The target is a DUF4219 domain-containing protein from Pentapetalae.

Target sequence: MASNNVPFQVPVLTKSNYDNWSLRMKAILGAHDVWEIVEKGFIEPENEGSLSQTQKDGLRDSRKRDKKALCLLYQGLDEDTFEKVVEATSAKEAWEKLRTSYKGADQVKKVRLKTLRG

Starting nanobody binder, numbered sequentially along its chain: QVQLVESGGGLVRTGGSLRLSCAASGSISRSPIFKWYRQAPGLQREWIATIFTKDLADYASSVEGRFTGSRENEETVYLYLNNLEPEDTAVYYCEVFDRRTGRTYWGQGTQVTVSS

The predicted pose of the binder on its target:
């Protein structure tokens, strides 16, 4: 019986593949059950001491999922991009930095291609 | 390039414990993800754990609750094997994906033998 534990490969982000990269990366993050924490983020409380035990458990789970998402995101980044996002304090922030940096470059390439054809 | 060396294997009795370590050398990118696999004679290699950060790991159901993975630093991870059973007898391998090279690297393995 074949094992279902084959390592996941993350896509490499380039200046020309943001749309495809983001779709594939969302699928991988979803498979690891961490896409929601990337999309929605979570609230870091100012004072943990006032939280109930249930709230503390939820916060720990959110922090773990956030860290896992960051680890996965890093695997597809070159060193220059990694340095830009390593300063992010959450996976949501990292994701948005990547979107902002690369979606604009992708849009410029699409405009240039249309101009050459036209 | 990256070289991985596993160590810590040996012969233990049922119910015993071992600590395996995996050390990377060479030029490895920051924040790598390490994985542990094992292979018993005549069987396919089985994934058993993924080590994300210092205390964040995922486990195969066959070892969850008995094995604990951890990371000491960017280059070294551990796998604590507790309550060992004869079916845990295998060569244990670590594996790392290096995002700079885009390649997966494996160690040579360390033998764990559990006697009844």
């Amino acid at each position: 019986m074949a094992s279902n534990n084959v390592p996941f490969q993350v896509p490499v982000l380039t200046k020309s593949n943001y749309d495809n990269w983001s779709l594939r990366m969302k699928a991988i993050l979803g498979a690891h059950d961490v896409w929601e924490i990337v999309e929605k983020g979570f609230i870091e409380p100012e004072n943990e001491g006032s939280l109930s035990q249930t709230q503390k458990d939820g916060l720990r789970d959110s922090r773990k999922r956030d860290k896992k998402a960051l680890c996965l995101l890093y695997q597809g980044l070159d060193e220059d991009t990694f340095e830009k996002v390593v300063e992010a304090t959450s996976a949501k922030e990292a994701w948005e930095k990547l979107r902002t940096s690369y979606k604009g470059a992708d849009q410029v390439k699409k405009v240039r291609l249309k101009t050459l054809r036209g | 390039q990256v070289q991985l060396v596993e160590s810590g294997g040996g012969l233990v009795r049922t119910g015993g414990s071992l600590r395996l370590s995996c050390a990377a050398s060479g030029s490895i990118s920051r924040s790598p993800i390490f994985k542990w696999y094992r292979q018993a004679p005549g069987l396919q290699r089985e994934w058993i754990a993924t080590i994300f950060t210092k205390d964040l790991a995922d486990y195969a159901s066959s070892v969850e609750g008995r094995f604990t993975g951890s990371r000491e630093n960017e280059e070294t991870v551990y796998l604590y094997l507790n309550n060992l059973e004869p079916e845990d007898t295998a060569v244990y391998y670590c594996e790392v994906f290096d995002r700079r090279t885009g390649r997966t690297y494996w160690g040579q393995g360390t033998q764990v033998t559990v006697s009844s």

All structures and binding effects here are computed by a model, not measured.

## Candidate 1: K35→V and L56→W

In the binder, K35 of CDR1 grazes target P7 and F8, while L56 of CDR2 rests against target K64, K67 and K68. The pair is worth a look because it is predicted to impair binding severely. No reliable binding pose emerges. Tryptophan may be too bulky, or the lysine may matter, and the starting sequence remains the working design.

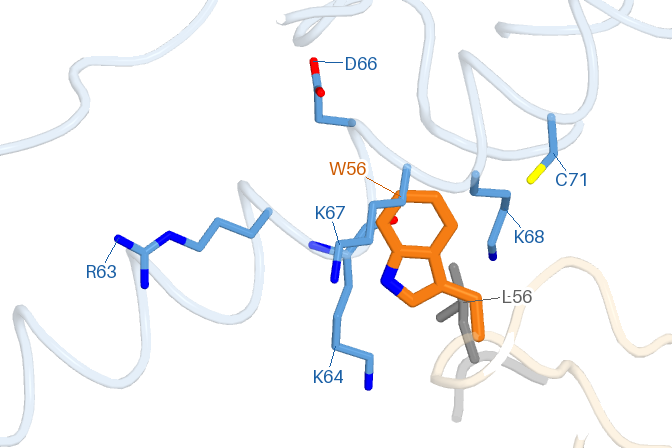
L56→W, overlaid on the earlier pose near target K64, K67 and K68, with the old side chain gray, the new one orange and the target blue. These views use one predicted model apiece and draw its polar contacts as dashes; the description keeps to bonds found in a majority of the models.

## Candidate 2: P32→D and I33→T

In CDR1, P32 brushes target Q75, and I33 packs against target C71 and Q75. When these substitutions are applied, contact with the target should weaken sharply. The model cannot place the binder with confidence, perhaps because the loop loses both proline's rigidity and a hydrophobic contact.

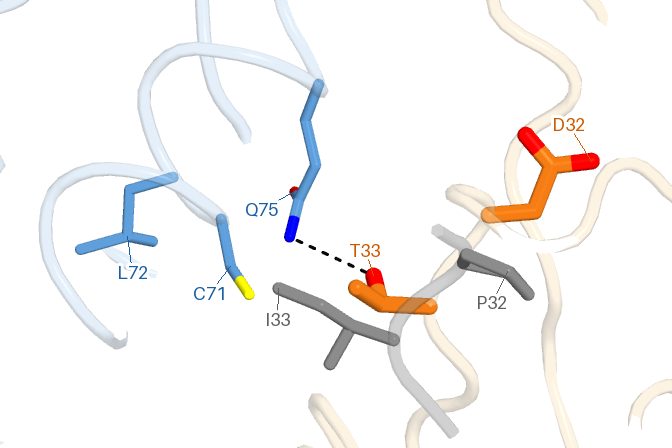
P32→D and I33→T beside target C71, L72 and Q75.

## Candidate 3: S31→H and F52→L

S31 of CDR1 touches target Y74 and makes a backbone hydrogen bond to Q75. F52 of CDR2 lies against target K68, C71 and L72. With both replaced, predicted affinity increases, and this becomes the working design.

The pose shifts. H31 packs against target F82 and E83 and hydrogen-bonds to E83, while L52 sits on target C71 and Y74. Binder R30 leaves target F82 and gains a salt bridge to E79, and binder L56 trades target K64 for L70. Histidine's reach and leucine's smaller bulk may together permit a better fit.

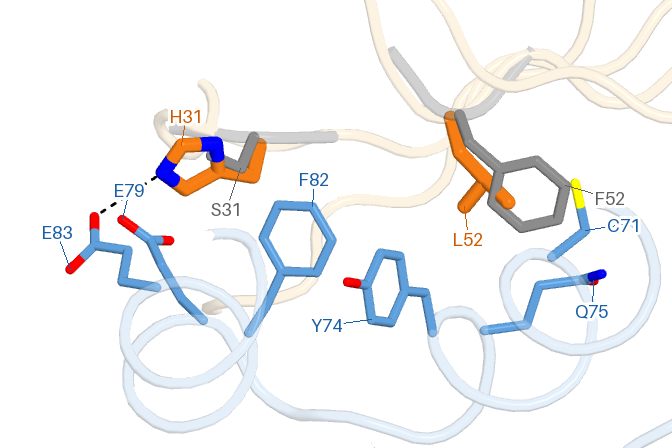
S31→H and F52→L, with the old binder overlaid on the new pose, near target C71, Y74, F82 and E83.

## Candidate 4: D55→S and A57→I

These CDR2 residues only skim the target, D55 at K67 and A57 at C71. The pair is of interest because it leaves predicted binding about where it was. S55 makes a backbone hydrogen bond to target K67, but I57 remains at the margin, suggesting that neither side chain contributes much. The working design stays as it is.

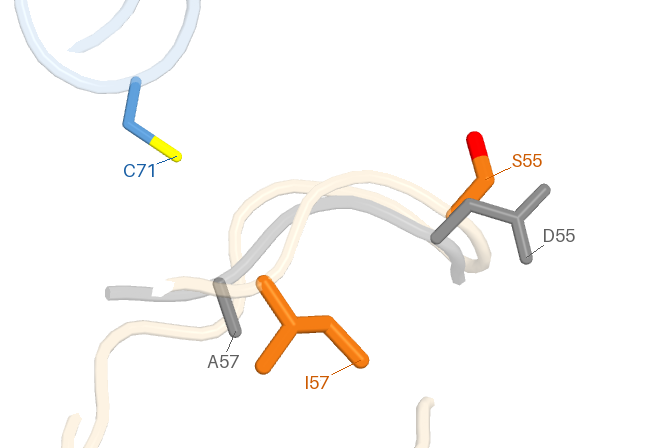
D55→S and A57→I near target C71.

## Candidate 5: R30→D and L56→I

R30 of CDR1 forms salt bridges with target E79 and E83, and L56 now covers target K67, L70, C71 and Y74. When both substitutions are applied, contact with the target should weaken. D30 keeps a backbone hydrogen bond to target E79 but puts a negative charge beside both glutamates, which likely repel it. I56 also loses target K67, so the cost may be shared.

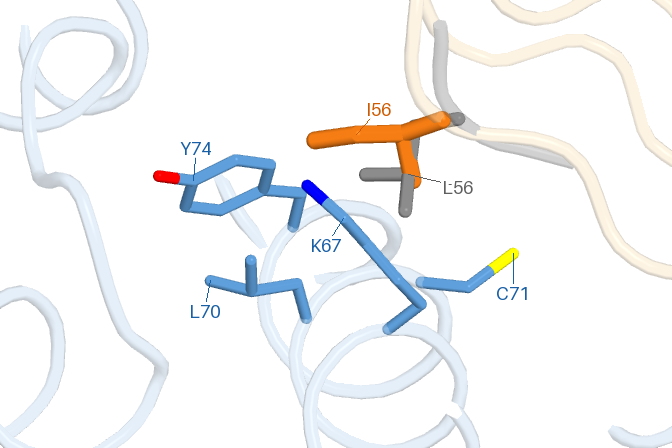
L56→I among target K67, L70, C71 and Y74.

## Candidate 6: F97→R and D98→V

In CDR3, F97 has no lasting target contact, and D98 sits near the similarly charged target E79. In the event of these substitutions, affinity is expected to increase, and both join the working design.

R97 hydrogen-bonds to the backbone of target Q75, V98 makes no steady contact, and binder R30 gains a salt bridge to target D80. The benefit could come from the new bonds, from removing an acid near an acidic patch, or from both.

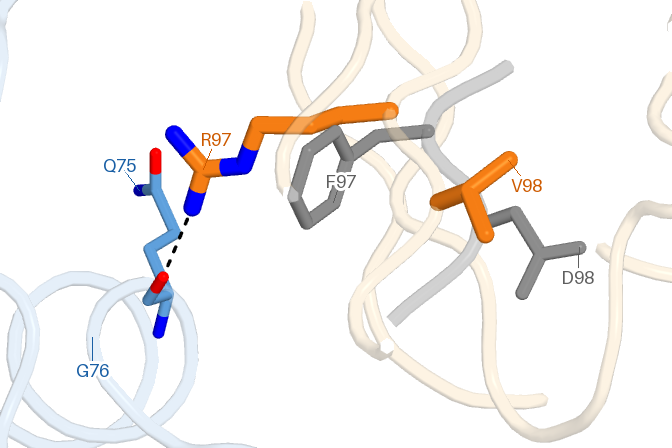
F97→R and D98→V near target Q75 and G76.

## Candidate 7: R30→H and R99→Q

R30 pairs with target E79, D80 and E83. R99 of CDR3 hydrogen-bonds to the target backbone at Y74 and L77 and lies against E79 and F82. This change deserves attention because it greatly impairs modelled binding. No convincing pose remains, plausibly because two shorter, largely neutral side chains cannot supply the arginines' reach and charge.

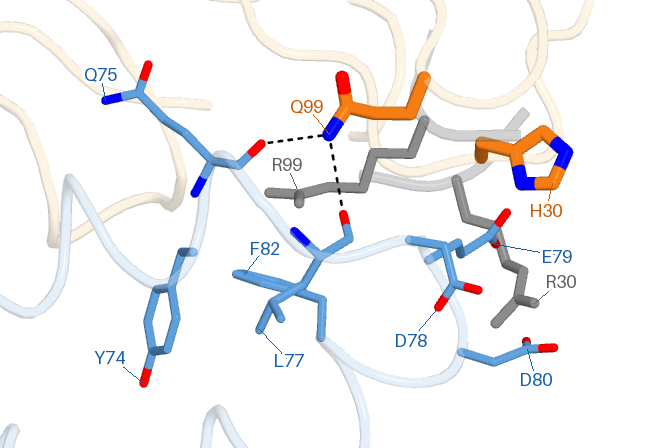
R30→H and R99→Q near target Y74, L77, E79 and D80.

## Candidate 8: S29→D and R99→E

S29 of CDR1 hydrogen-bonds to target E79, which binder R99 also touches. When both become acids, contact with the target should weaken drastically. The model finds no dependable pose. Repulsion from the acidic patch is a likely cause, and glutamate cannot donate arginine's hydrogen bonds to the target backbone.

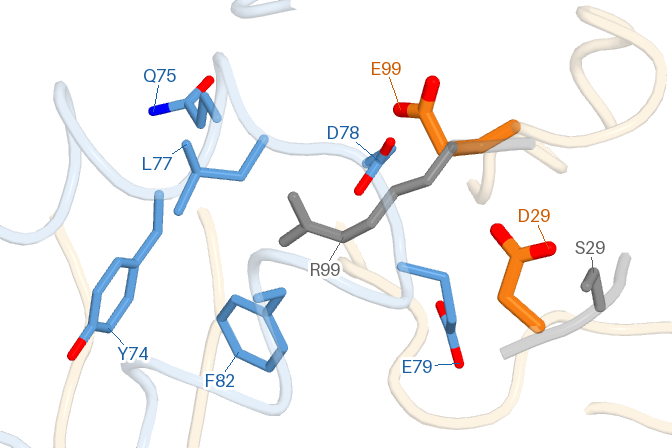
S29→D and R99→E near target L77, D78 and E79.

## Candidate 9: R30→Y and A57→P

R30 engages the target's acidic patch, while A57 lightly touches target C71. With these substitutions, computed affinity falls steeply, and the binder's placement becomes uncertain. Tyrosine cannot form salt bridges, and proline may distort the CDR2 backbone, but this candidate cannot separate the two effects.

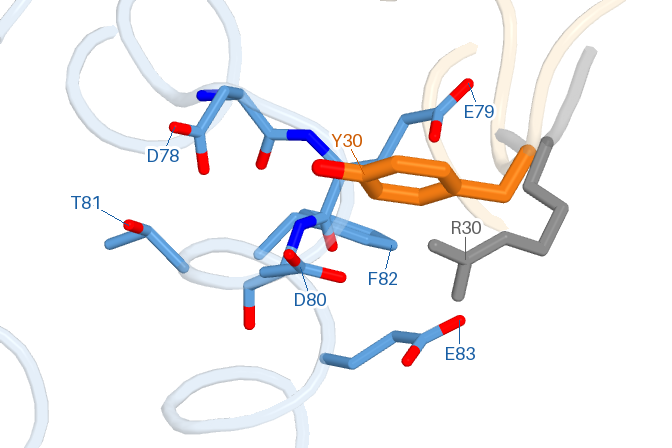
R30→Y, overlaid on the earlier pose near target E79, D80 and E83.

## Candidate 10: H31→R and R99→F

H31 contacts target F82 and E83, and R99 bonds to the target backbone at Y74 and L77. The pair merits a look because it is predicted to impair binding heavily. R31 keeps only target F82. F99 rests on target L77, D78 and E79 without the hydrogen bonds, and binder R30 loses its salt bridge to E79. Aromatic packing seems a poor replacement for these polar contacts.

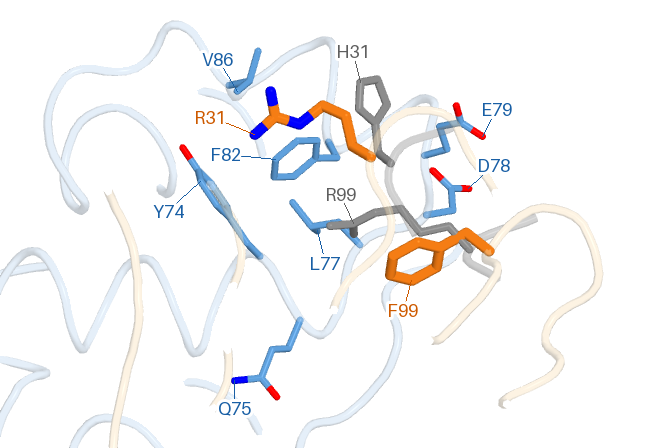
H31→R and R99→F near target L77, D78, E79 and F82.

## Candidate 11: L56→Y and R99→M

L56 lies along the target helix from K67 to Y74, and R99 holds the target backbone at Y74 and L77. When both are replaced, contact should weaken greatly. No pose is trustworthy. Methionine is long but lacks arginine's hydrogen-bond donors, and tyrosine may fit the helix poorly.

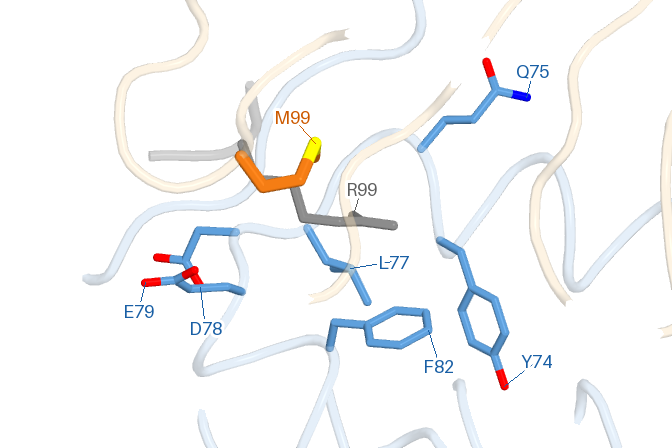
R99→M near target Y74, L77, E79 and F82.

## Candidate 12: R30→Y and L52→I

R30 bridges to target E79, D80 and E83, and L52 touches target C71 and Y74. In the event of this pair, affinity is predicted to decrease. Y30 keeps the packing and backbone hydrogen bond at target E79 but loses the salt bridges, a likely cost. I52 adds target F82, while binder H31 stops packing against target E83. Since Y30 allows a pose here, proline probably contributes to the larger loss in candidate 9.

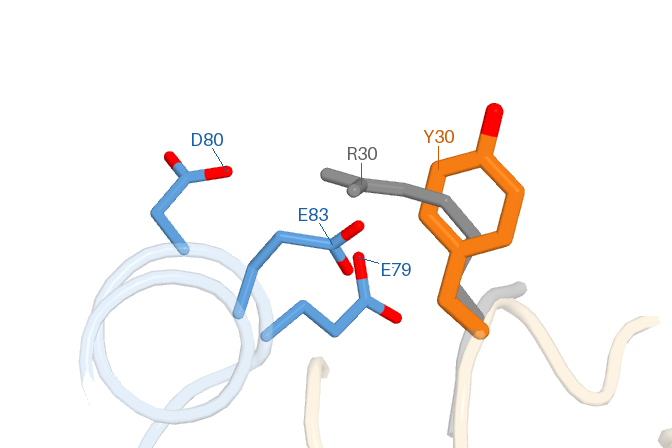
R30→Y beside target E79, D80 and E83.

## Candidate 13: L52→M and L56→F

Both CDR2 leucines touch target C71 and Y74, and L56 also reaches target K67 and L70. Their replacement is worth examining because it impairs predicted binding. Yet M52 adds target F82, F56 keeps the same partners, and new contacts appear elsewhere. The contacts do not explain this loss.

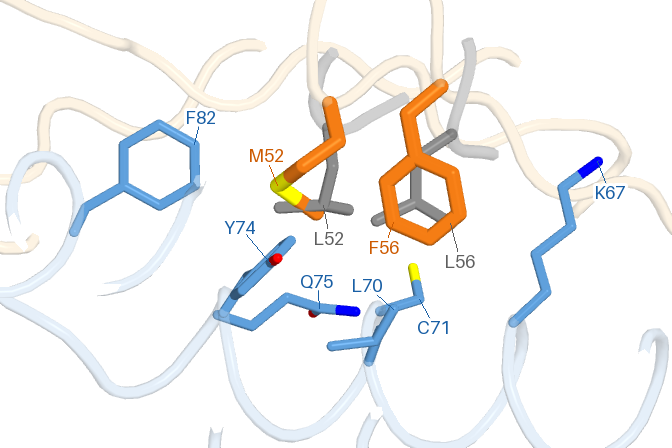
L52→M and L56→F near target K67, L70, C71, Y74 and F82.

## Candidate 14: K35→R and R99→N

In the working design, K35 hydrogen-bonds to target Q75, and R99 to the neighboring target backbone. When these substitutions are applied, contact should weaken severely. R35 keeps its bond and adds packing against target P7, whereas N99 retains only target E79. Asparagine is probably too short to reach the backbone, making it the likelier cause.

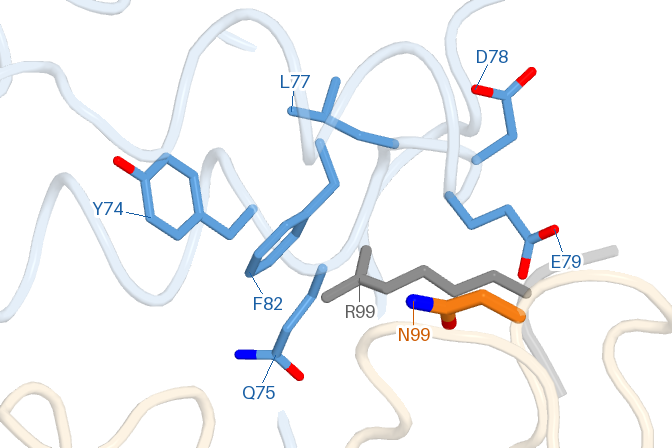
R99→N near target Y74, L77, E79 and F82.

## Candidate 15: S29→T and L56→G

S29 hydrogen-bonds to target E79, and L56 covers target K67, L70, C71 and Y74. With this pair, affinity is expected to decrease. T29 preserves the bond, but G56 merely grazes target C71. Losing leucine's hydrophobic packing is the probable reason, even though binder T53 now meets target Y74.

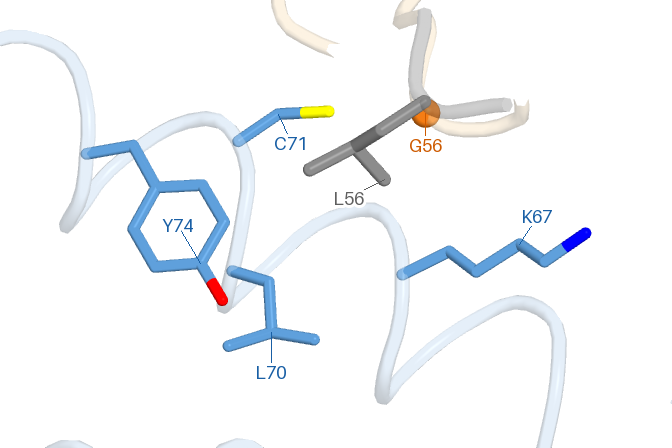
L56→G beside target K67, L70, C71 and Y74.

## Candidate 16: I33→T and K35→E

Both CDR1 residues meet target Q75, I33 through packing and K35 through a hydrogen bond. When they are replaced, contact with the target should weaken. The pose shifts, T33 has no stable contact, and E35 only brushes target Q75. A looser hold on that glutamine plausibly explains the decline.

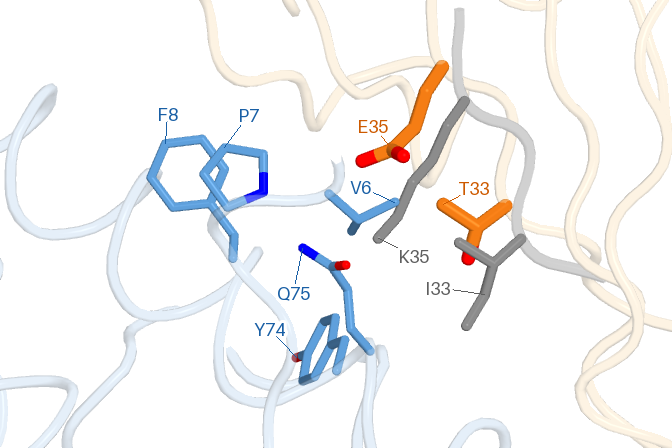
I33→T and K35→E near target P7, F8, Y74 and Q75.

## What the target wants

The best design is candidate 6, which carries S31→H, F52→L, F97→R and D98→V and is predicted to bind far better than the start, with a confidently modelled interface.

Final sequence: QVQLVESGGGLVRTGGSLRLSCAASGSISRHPIFKWYRQAPGLQREWIATILTKDLADYASSVEGRFTGSRENEETVYLYLNNLEPEDTAVYYCEVRVRRTGRTYWGQGTQVTVSS

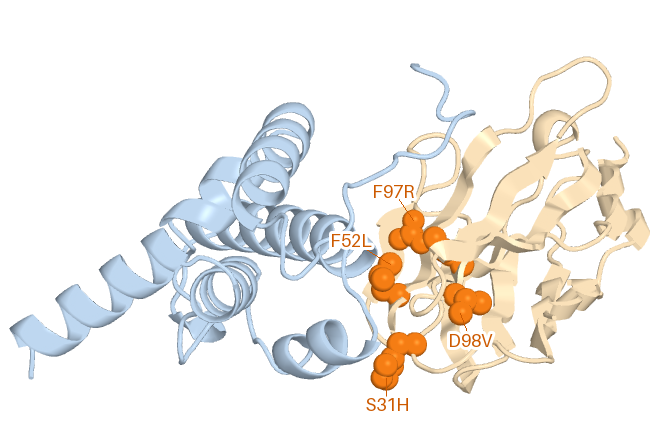
The final complex, with the target pale blue, the binder pale orange and the side chains that differ from the start as orange spheres.

The predictions favor arginine at binder position 30, facing target E79, D80 and E83, and at 99, reaching the target backbone at Y74 and L77. Every candidate that replaces R99 fares far worse. They also favor arginine at 97, bonded to the backbone of target Q75, together with an uncharged residue at 98.

Along the target helix from K67 to Y74, the preferred binder residues are leucines at 52 and 56. Histidine at 31 suits target F82 and E83, while binder I33 and K35 supply packing and a hydrogen-bond donor for target Q75.

Because the substitutions come in pairs, each single-position preference is an inference. Taken together, the predictions argue against acids near target E79, aromatic rings or glycine at binder position 56, proline at 57, and trading the arginines' polar bonds for packing alone.